# Designing a helical minibinder against a small heat shock protein: an annotated walk-through

The target is an Hsp20/alpha crystallin family protein from Halobacteria, and the sequence used here may be one domain of it. Proteins of this family are best known as chaperones that keep damaged proteins from clumping together.

Target sequence: MEMPRQLRSAADRQEDVTITTRESDEGSEIIVDFGPGVEATLDRVGETAIVVAGDRQLEFDVPEDAREVTTNDGILIIKG

The site is built mostly from strands. Thr41, Leu42, Asp43, Arg44, Val45, Thr48, Ile50, Val52, Ala53, Arg56, Gln57 and Glu59 lie in strands, while Glu39, Gly46, Gly54 and Asp55 lie in loops. It therefore offers a greasy middle (Leu42, Val45, Ile50, Val52) bordered by acids (Glu39, Asp43, Asp55, Glu59).

The binder is a minibinder of 69 residues that meets this site with two helices.

Starting binder sequence: SRRRRRRRRALIDIARPLFRQIVLLKRLQKRLVARGIIGEGSPEYRRIEREIEALERQLERVKAAVEAQ

Predicted complex (target, then binder):
Amino acid sequence: MEMPRQLRSAADRQEDVTITTRESDEGSEIIVDFGPGVEATLDRVGETAIVVAGDRQLEFDVPEDAREVTTNDGILIIKG
Amino acid sequence: SRRRRRRRRALIDIARPLFRQIVLLKRLQKRLVARGIIGEGSPEYRRIEREIEALERQLERVKAAVEAQ
């Protein structure tokens, strides 16, 4: 599963945003941490995910092989 | 095709501010209730709720248009 460029760009512009990737026998995960105390809300419009995180908004193309895209307590998780 | 990609992009650009406003209004409503400024079921609460519902209907129409591309 490839990292969406828009997520990489957003993390590069923000000191408090961290991206971690994990690979396992069950698949890959992309974990985006928007920082402490940030609410993150997700919606999908077609193949595009839109995330409102704190005062910021970002969008990215959901990888075609992603099986799950969720948010929890300021963490965005994409599972492939 | 290039034309479909352009139309899809334009529709997503319409969806973004709609979704943002829905999220911000829901968060505002929640905070006003939690702080005791408005009551759940009050006229102000219902006014915010109706605005959210109108925006949600509009967003659903945009999503349907994207799916038709």

In the starting model, helix 1 did most of the work. Its Phe19 packed against Thr41, Leu42, Asp43, Ile50 and Val52 of the target, with Ile12, Ala15 and Val23 adding smaller greasy contacts. Arg9 and Arg16 formed salt bridges with Glu59, Arg20 hydrogen-bonded to the backbone of Asp55, and Arg27 gripped Glu39 and Thr41. From helix 2, Lys63 paired with Asp43 and packed on Val45, which Val66 also touched.

Every structure and binding result below came from a structure prediction model, not from an experiment. Each variant was compared with the running best, which changed only when a variant was predicted to bind better.

## 1. K63W

K63W was predicted to weaken binding severely, so the starting design remained the running best. Lys63, on helix 2, had paired its positive charge with the target's Asp43 while its chain lay against Val45. With Trp63 the model gave no reliable placement, so there were no new contacts to read. A likely factor is charge: tryptophan is large and aromatic but cannot form a salt bridge with an acid.

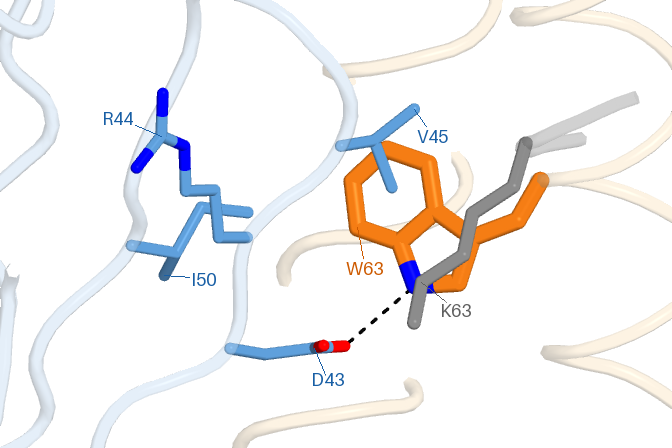
Close-up of K63W near Asp43, Arg44, Val45 and Ile50 of the target, with the old side chain in gray, the new one in orange and the target's residues in blue. Each close-up shows one of several predicted models, with close polar atoms joined by dashes; only those that persist from model to model count as bonds in the text.

## 2. R9N, V23P, R27Q

The variant carrying R9N, V23P and R27Q was predicted to bind the target far worse, and it was set aside. All three positions are on helix 1. Arg9 had paired with Glu59, Val23 had packed on Thr41 and Val52, and Arg27 had held Glu39 and Thr41. The model could not place the variant with confidence. Two replacements removed positive charges facing acids, and the third put proline, a known helix breaker, inside a helix. Any of them could have done the damage, and this variant cannot separate them.

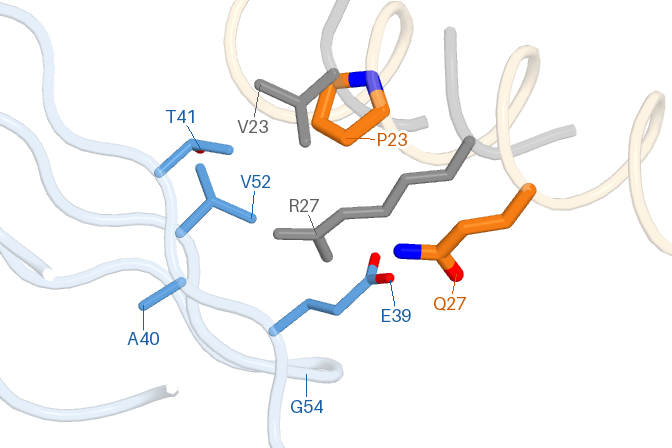
Close-up of V23P and R27Q near Glu39, Ala40, Thr41, Val52 and Gly54 of the target.

## 3. R16D

Scoring R16D suggested much poorer predicted binding to the target, and the running best was kept. Arg16, midway along helix 1, had packed on Ile50 and formed a salt bridge with Glu59, while its backbone hydrogen-bonded to Gln57. No dependable pose emerged for Asp16. The probable problem is repulsion, since aspartate brings a negative charge to a spot beside the target's own Glu59.

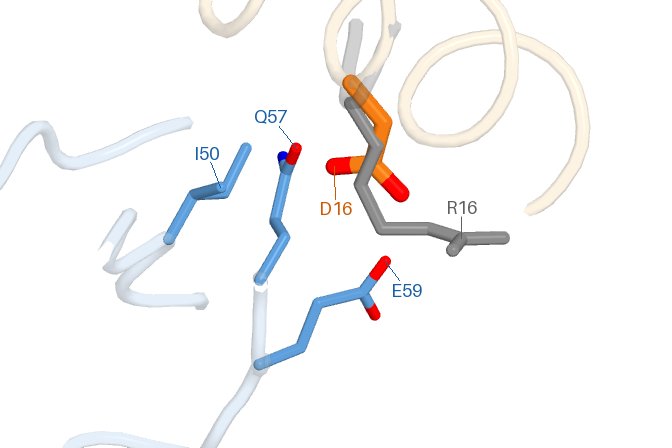
Close-up of R16D near Ile50, Gln57 and Glu59 of the target.

## 4. R20W

In this binder, R20W was predicted to boost binding, and it became the running best. Arg20 had made a single hydrogen bond to the backbone of Asp55. Trp20 instead packed across Val52, Asp55, Arg56 and Gln57. Nearby, Arg27 gave up its hydrogen bond to Thr41. The gain plausibly reflects the broad aromatic surface of tryptophan, which covered more of the target than the arginine had.

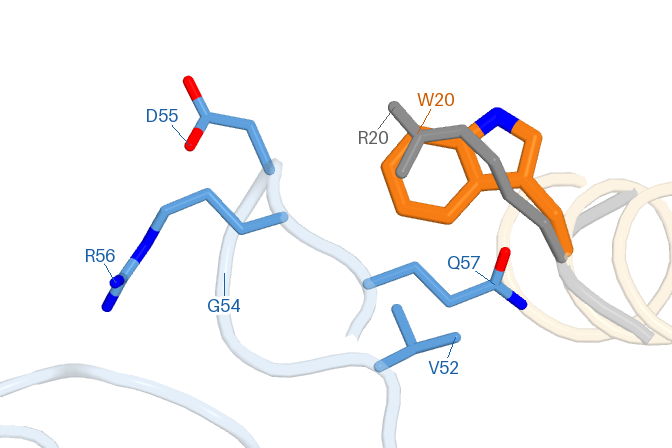
Close-up of R20W near Val52, Gly54, Asp55, Arg56 and Gln57 of the target.

## 5. R16A, P17D, R31E

Together, R16A, P17D and R31E were predicted to have almost no effect on binding, so they were not carried forward. Ala16 kept some packing on Ile50 but lost the salt bridge to Glu59 and the backbone hydrogen bond to Gln57. Residues 17 and 31, also on helix 1, had no steady contact with the target before or after. The result suggests that the Arg16 salt bridge contributed little overall, although the other two replacements could have masked a loss.

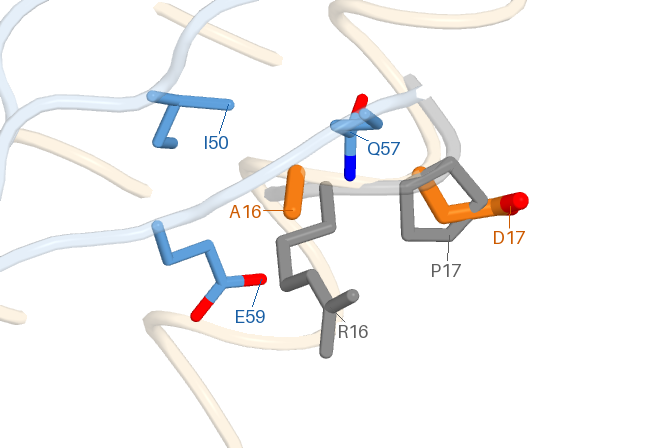
Close-up of R16A and P17D, with Ile50, Gln57 and Glu59 of the target.

## 6. R16A

The R16A variant was predicted to bind the target about as well as the running best, which stayed in place. This was the same replacement at position 16, now on its own. Ala16 sat only at the margin of Ile50, Gln57 and Glu59, having lost the firm contacts of Arg16. Small, neutral alanine seems to be tolerated beside Glu59, whereas the negative aspartate of R16D had fared very badly.

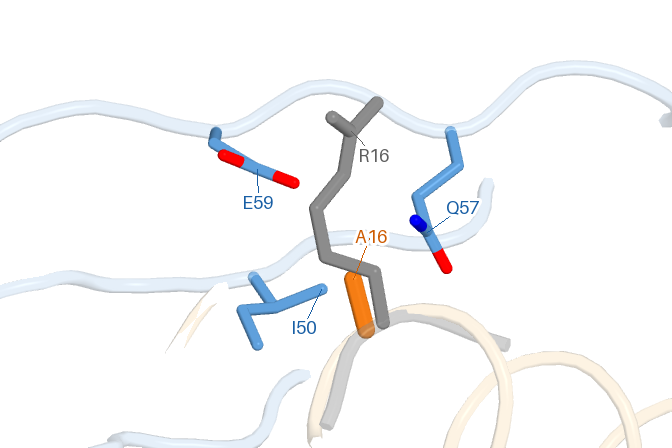
Close-up of R16A near Ile50, Gln57 and Glu59 of the target.

## 7. P17D

Scoring P17D suggested poorer predicted binding to the target, and the replacement was dropped. Neither Pro17 nor Asp17 had a steady target contact. The model even showed a new salt bridge, between the binder's Arg8 and the target's Glu47. The contacts therefore do not explain the loss. Nor was it seen when P17D was combined with R16A and R31E, so its cost may depend on what surrounds it.

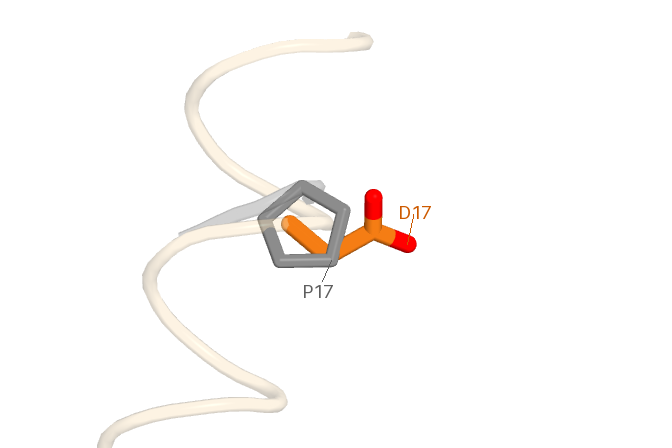
Close-up of P17D, with no target residue close enough to be drawn.

## 8. A15S, V23I, R27K

In this binder, A15S, V23I and R27K together were predicted to reduce binding drastically, and the running best was unchanged. Ala15 had packed on Val45 and Val23 on Thr41 and Val52, while Arg27 now hydrogen-bonded to the backbone of Gly54. The variant had no trustworthy pose. All three replacements look mild on paper, since each swaps a residue for one of broadly similar size or charge. The contacts do not show which was responsible.

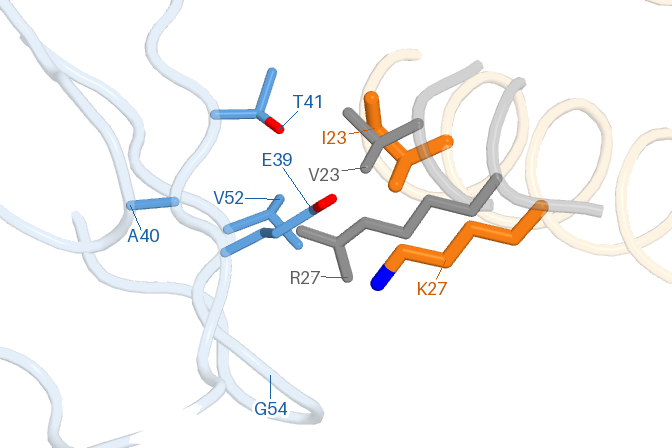
Close-up of V23I and R27K near Glu39, Ala40, Thr41, Val52 and Gly54 of the target.

## 9. F19K

F19K was predicted to leave binding about the same, and Phe19 was retained. Phe19 had been the central greasy contact, reaching Thr41, Leu42, Asp43, Ile50 and Val52. Lys19 still packed on all five, touched Val51 as well, and added a hydrogen bond to Thr41 and a salt bridge with Asp43. Around it, Ala15 and Lys63 lost their packing on Val45, while Ile12 gained some there. Lysine's long chain and positive charge probably offset the loss of the aromatic ring.

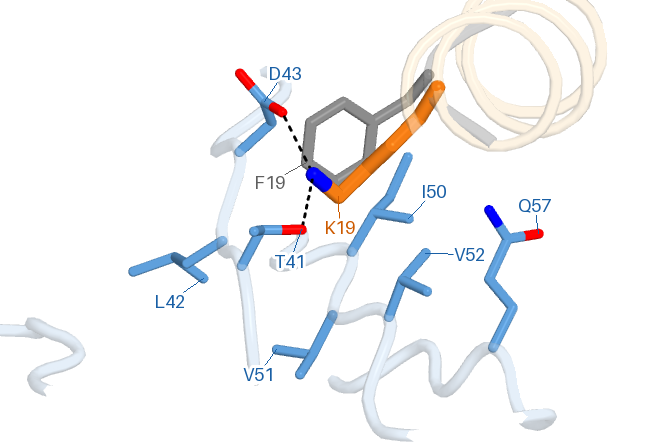
Close-up of F19K near Thr41, Leu42, Asp43, Ile50, Val51, Val52 and Gln57 of the target.

## 10. R27Q

The R27Q variant was predicted to bind the target worse, and it went no further. Arg27, toward the far end of the helix 1 contact surface, had hydrogen-bonded to the backbone of Gly54. Gln27 lost that bond and only grazed Glu39. Glutamine is shorter than arginine and uncharged, which may be why it held on less well at this acidic edge.

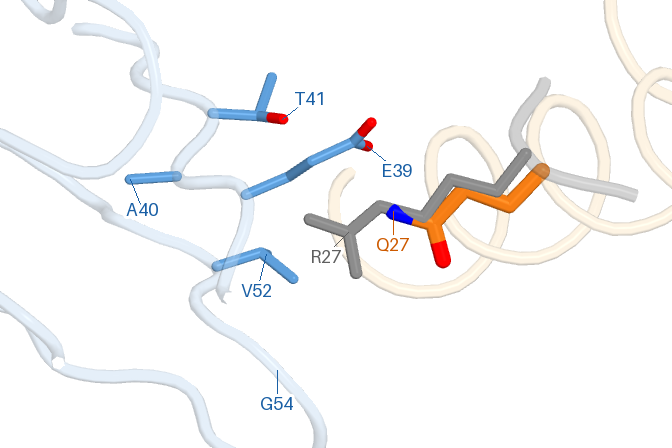
Close-up of R27Q near Glu39, Ala40, Thr41, Val52 and Gly54 of the target.

## 11. R8L, R16A, R31E

Scoring R8L, R16A and R31E together suggested better predicted binding to the target, and this variant became the running best. Ala16 lost the side-chain contacts of Arg16 but kept the backbone hydrogen bond to Gln57, and Ile12 gained packing on Val45. Residues 8 and 31 had no steady contact before or after. Since R16A alone had made little difference, R8L, R31E or the combination probably mattered, but the contacts do not say how.

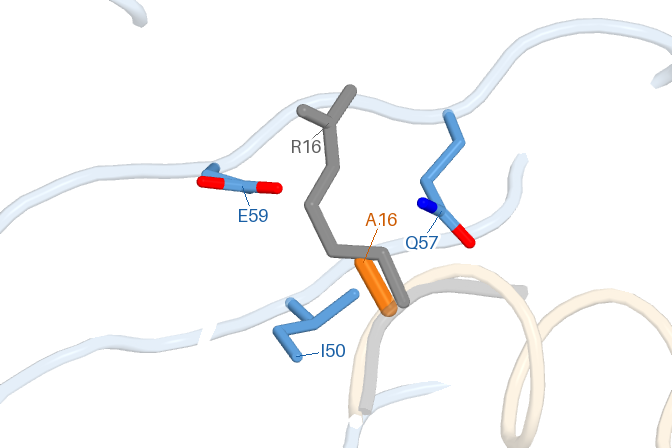
Close-up of R16A near Ile50, Gln57 and Glu59 of the target.

## 12. R61A

In this binder, R61A was predicted to boost binding greatly, and it was carried forward as the running best. Arg61 is on helix 2, and neither it nor Ala61 made steady contact with the target. No other contact changed noticeably. The interface therefore offers no explanation for this large gain.

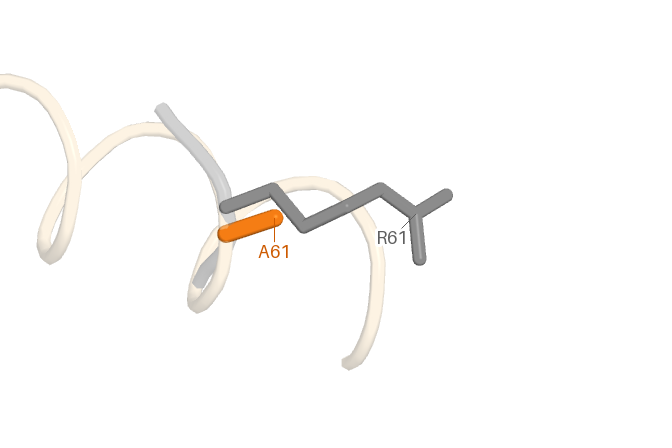
Close-up of R61A, with no target residue close enough to be drawn.

## 13. A16R, W20L, R35A

A16R, W20L and R35A together were predicted to weaken binding, so the running best stood. Arg16 regained its packing on Ile50 and Gln57 and its salt bridge with Glu59, and Lys30 formed a new one with Glu39. Leu20, however, only skimmed Val52 and Gln57, where Trp20 had packed broadly. Residue 35 had no steady contact either way. The smaller side chain at position 20 is a reasonable suspect, though this variant does not isolate it.

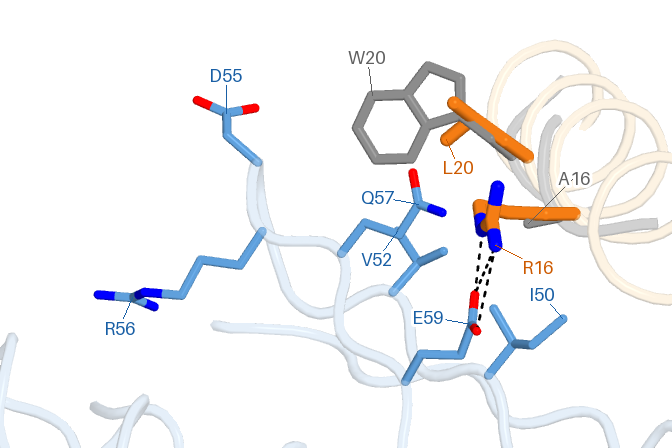
Close-up of A16R and W20L near Ile50, Val52, Asp55, Arg56, Gln57 and Glu59 of the target.

## 14. V23Y

The V23Y variant was predicted to bind the target far worse, and Val23 was kept. Val23 had packed on Thr41 and Val52. Tyr23 held Val52, lost Thr41, and gained packing and a hydrogen bond at Gly54. New salt bridges also appeared, from Arg27 to Asp55 and from Lys30 to Glu39. More contacts did not mean better predicted binding here, perhaps because the bulky ring suited this spot less well than compact valine.

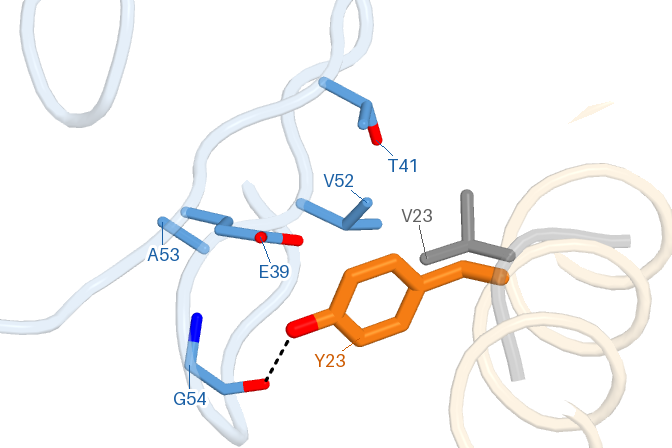
Close-up of V23Y near Glu39, Thr41, Val52, Ala53 and Gly54 of the target.

## 15. W20R, Y45W, E51R

Scoring W20R, Y45W and E51R together suggested far poorer predicted binding to the target, and none was adopted. Arg20 returned to its single hydrogen bond with the backbone of Asp55, giving up the broad packing of Trp20. Residues 45 and 51, on helix 2, had no steady contact before or after. Losing the tryptophan fits the direction of the result, but the other two replacements may have added to its size.

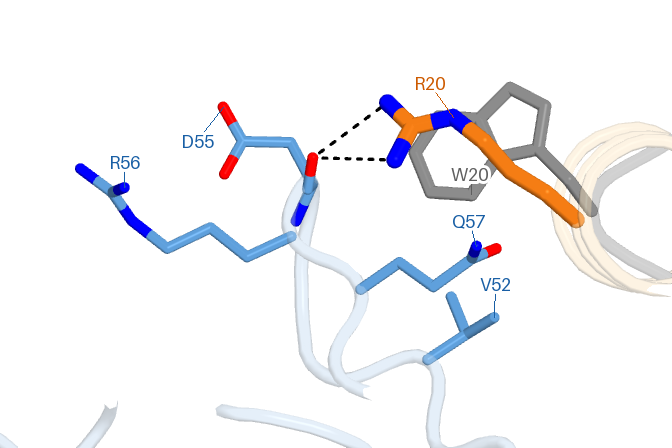
Close-up of W20R near Val52, Asp55, Arg56 and Gln57 of the target.

## 16. W20L

In this binder, W20L alone was predicted to reduce binding, and Trp20 stayed. Leu20 packed on Val52 but no longer on Asp55, Arg56 or Gln57. Leucine is greasy but smaller and not aromatic, so it probably covered too little of this patch.

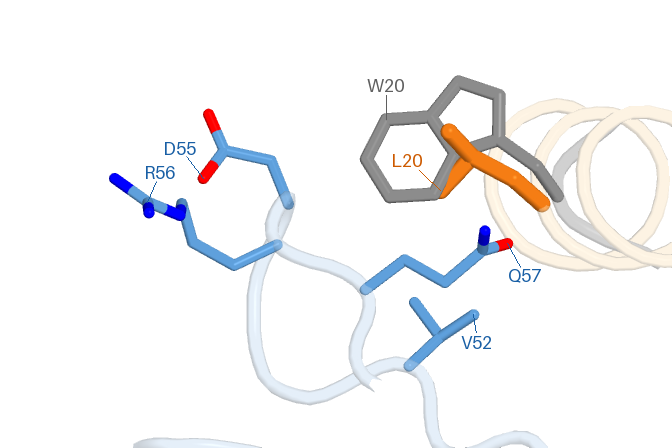
Close-up of W20L near Val52, Asp55, Arg56 and Gln57 of the target.

## 17. A15H

A15H was predicted to weaken binding, and Ala15 was kept. Ala15 had packed only on Val45. His15 touched Asp43, Val45 and Ile50 and hydrogen-bonded to Asp43, while Lys63 lost its packing on Val45. The larger side chain may have crowded its neighbors, though the contacts alone do not settle it.

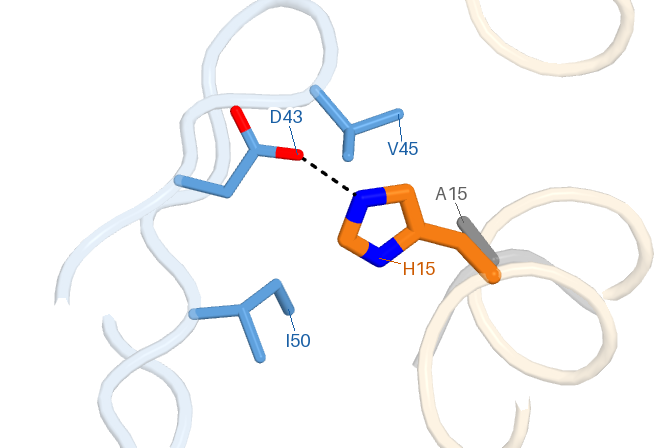
Close-up of A15H near Asp43, Val45 and Ile50 of the target.

## 18. A16H

The A16H variant was predicted to bind the target about as well as the running best, so Ala16 remained. His16 kept the backbone hydrogen bond to Gln57, packed on Ile50, Gln57 and Glu59, and hydrogen-bonded to Glu59. Ala15, however, lost its packing on Val45. That loss may have offset the new contacts.

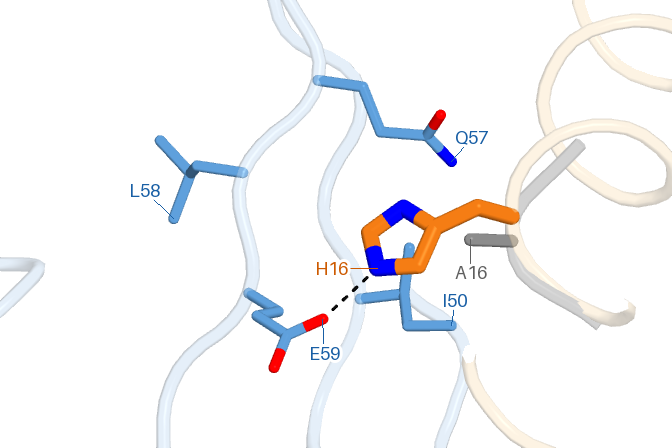
Close-up of A16H near Ile50, Gln57, Leu58 and Glu59 of the target.

## The final design

The overall best was the R61A variant, which also carried R20W, R8L, R16A and R31E. It was predicted to bind far better than the starting design, with a confidently modelled interface.

Final binder sequence: SRRRRRRLRALIDIAAPLFWQIVLLKRLQKELVARGIIGEGSPEYRRIEREIEALERQLEAVKAAVEAQ

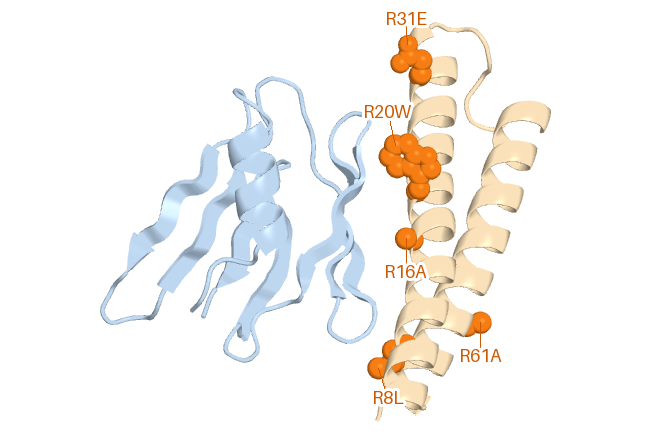
The whole final complex, with the target in pale blue, the binder in pale orange and the side chains that differ from the start as orange spheres.

## What this target wants from a binder

The predictions favor a helix that lays a greasy stripe across the target's strands and places positive charges near its acidic edges. Position 20 gave the clearest lesson. Tryptophan, packed over Val52, Asp55, Arg56 and Gln57, was preferred to arginine and leucine. Position 19 accepted phenylalanine or lysine, both of which reached from Thr41 to Val52.

Small residues were favored where the helix runs close to the target. Alanine at position 15 did better than histidine, and valine at position 23 did better than tyrosine. Isoleucine and proline at 23 appeared only in poor combinations, so their own effects remain open. Position 16 was forgiving of arginine, alanine and histidine, but not of aspartate beside Glu59.

Arginine was favored over glutamine at position 27, and lysine over tryptophan at position 63, where it can pair with Asp43. Arg9 probably helps through Glu59, but it was never tested alone. Ile12 and Val66 supply greasy contacts that went untested.

The predictions advise against adding negative charge near Glu59, trimming the tryptophan at position 20, or judging a variant by its number of contacts. Residues away from the interface also deserve attention: R61A brought a large predicted gain without touching the target, and P17D alone brought a loss. Why they did so remains unexplained.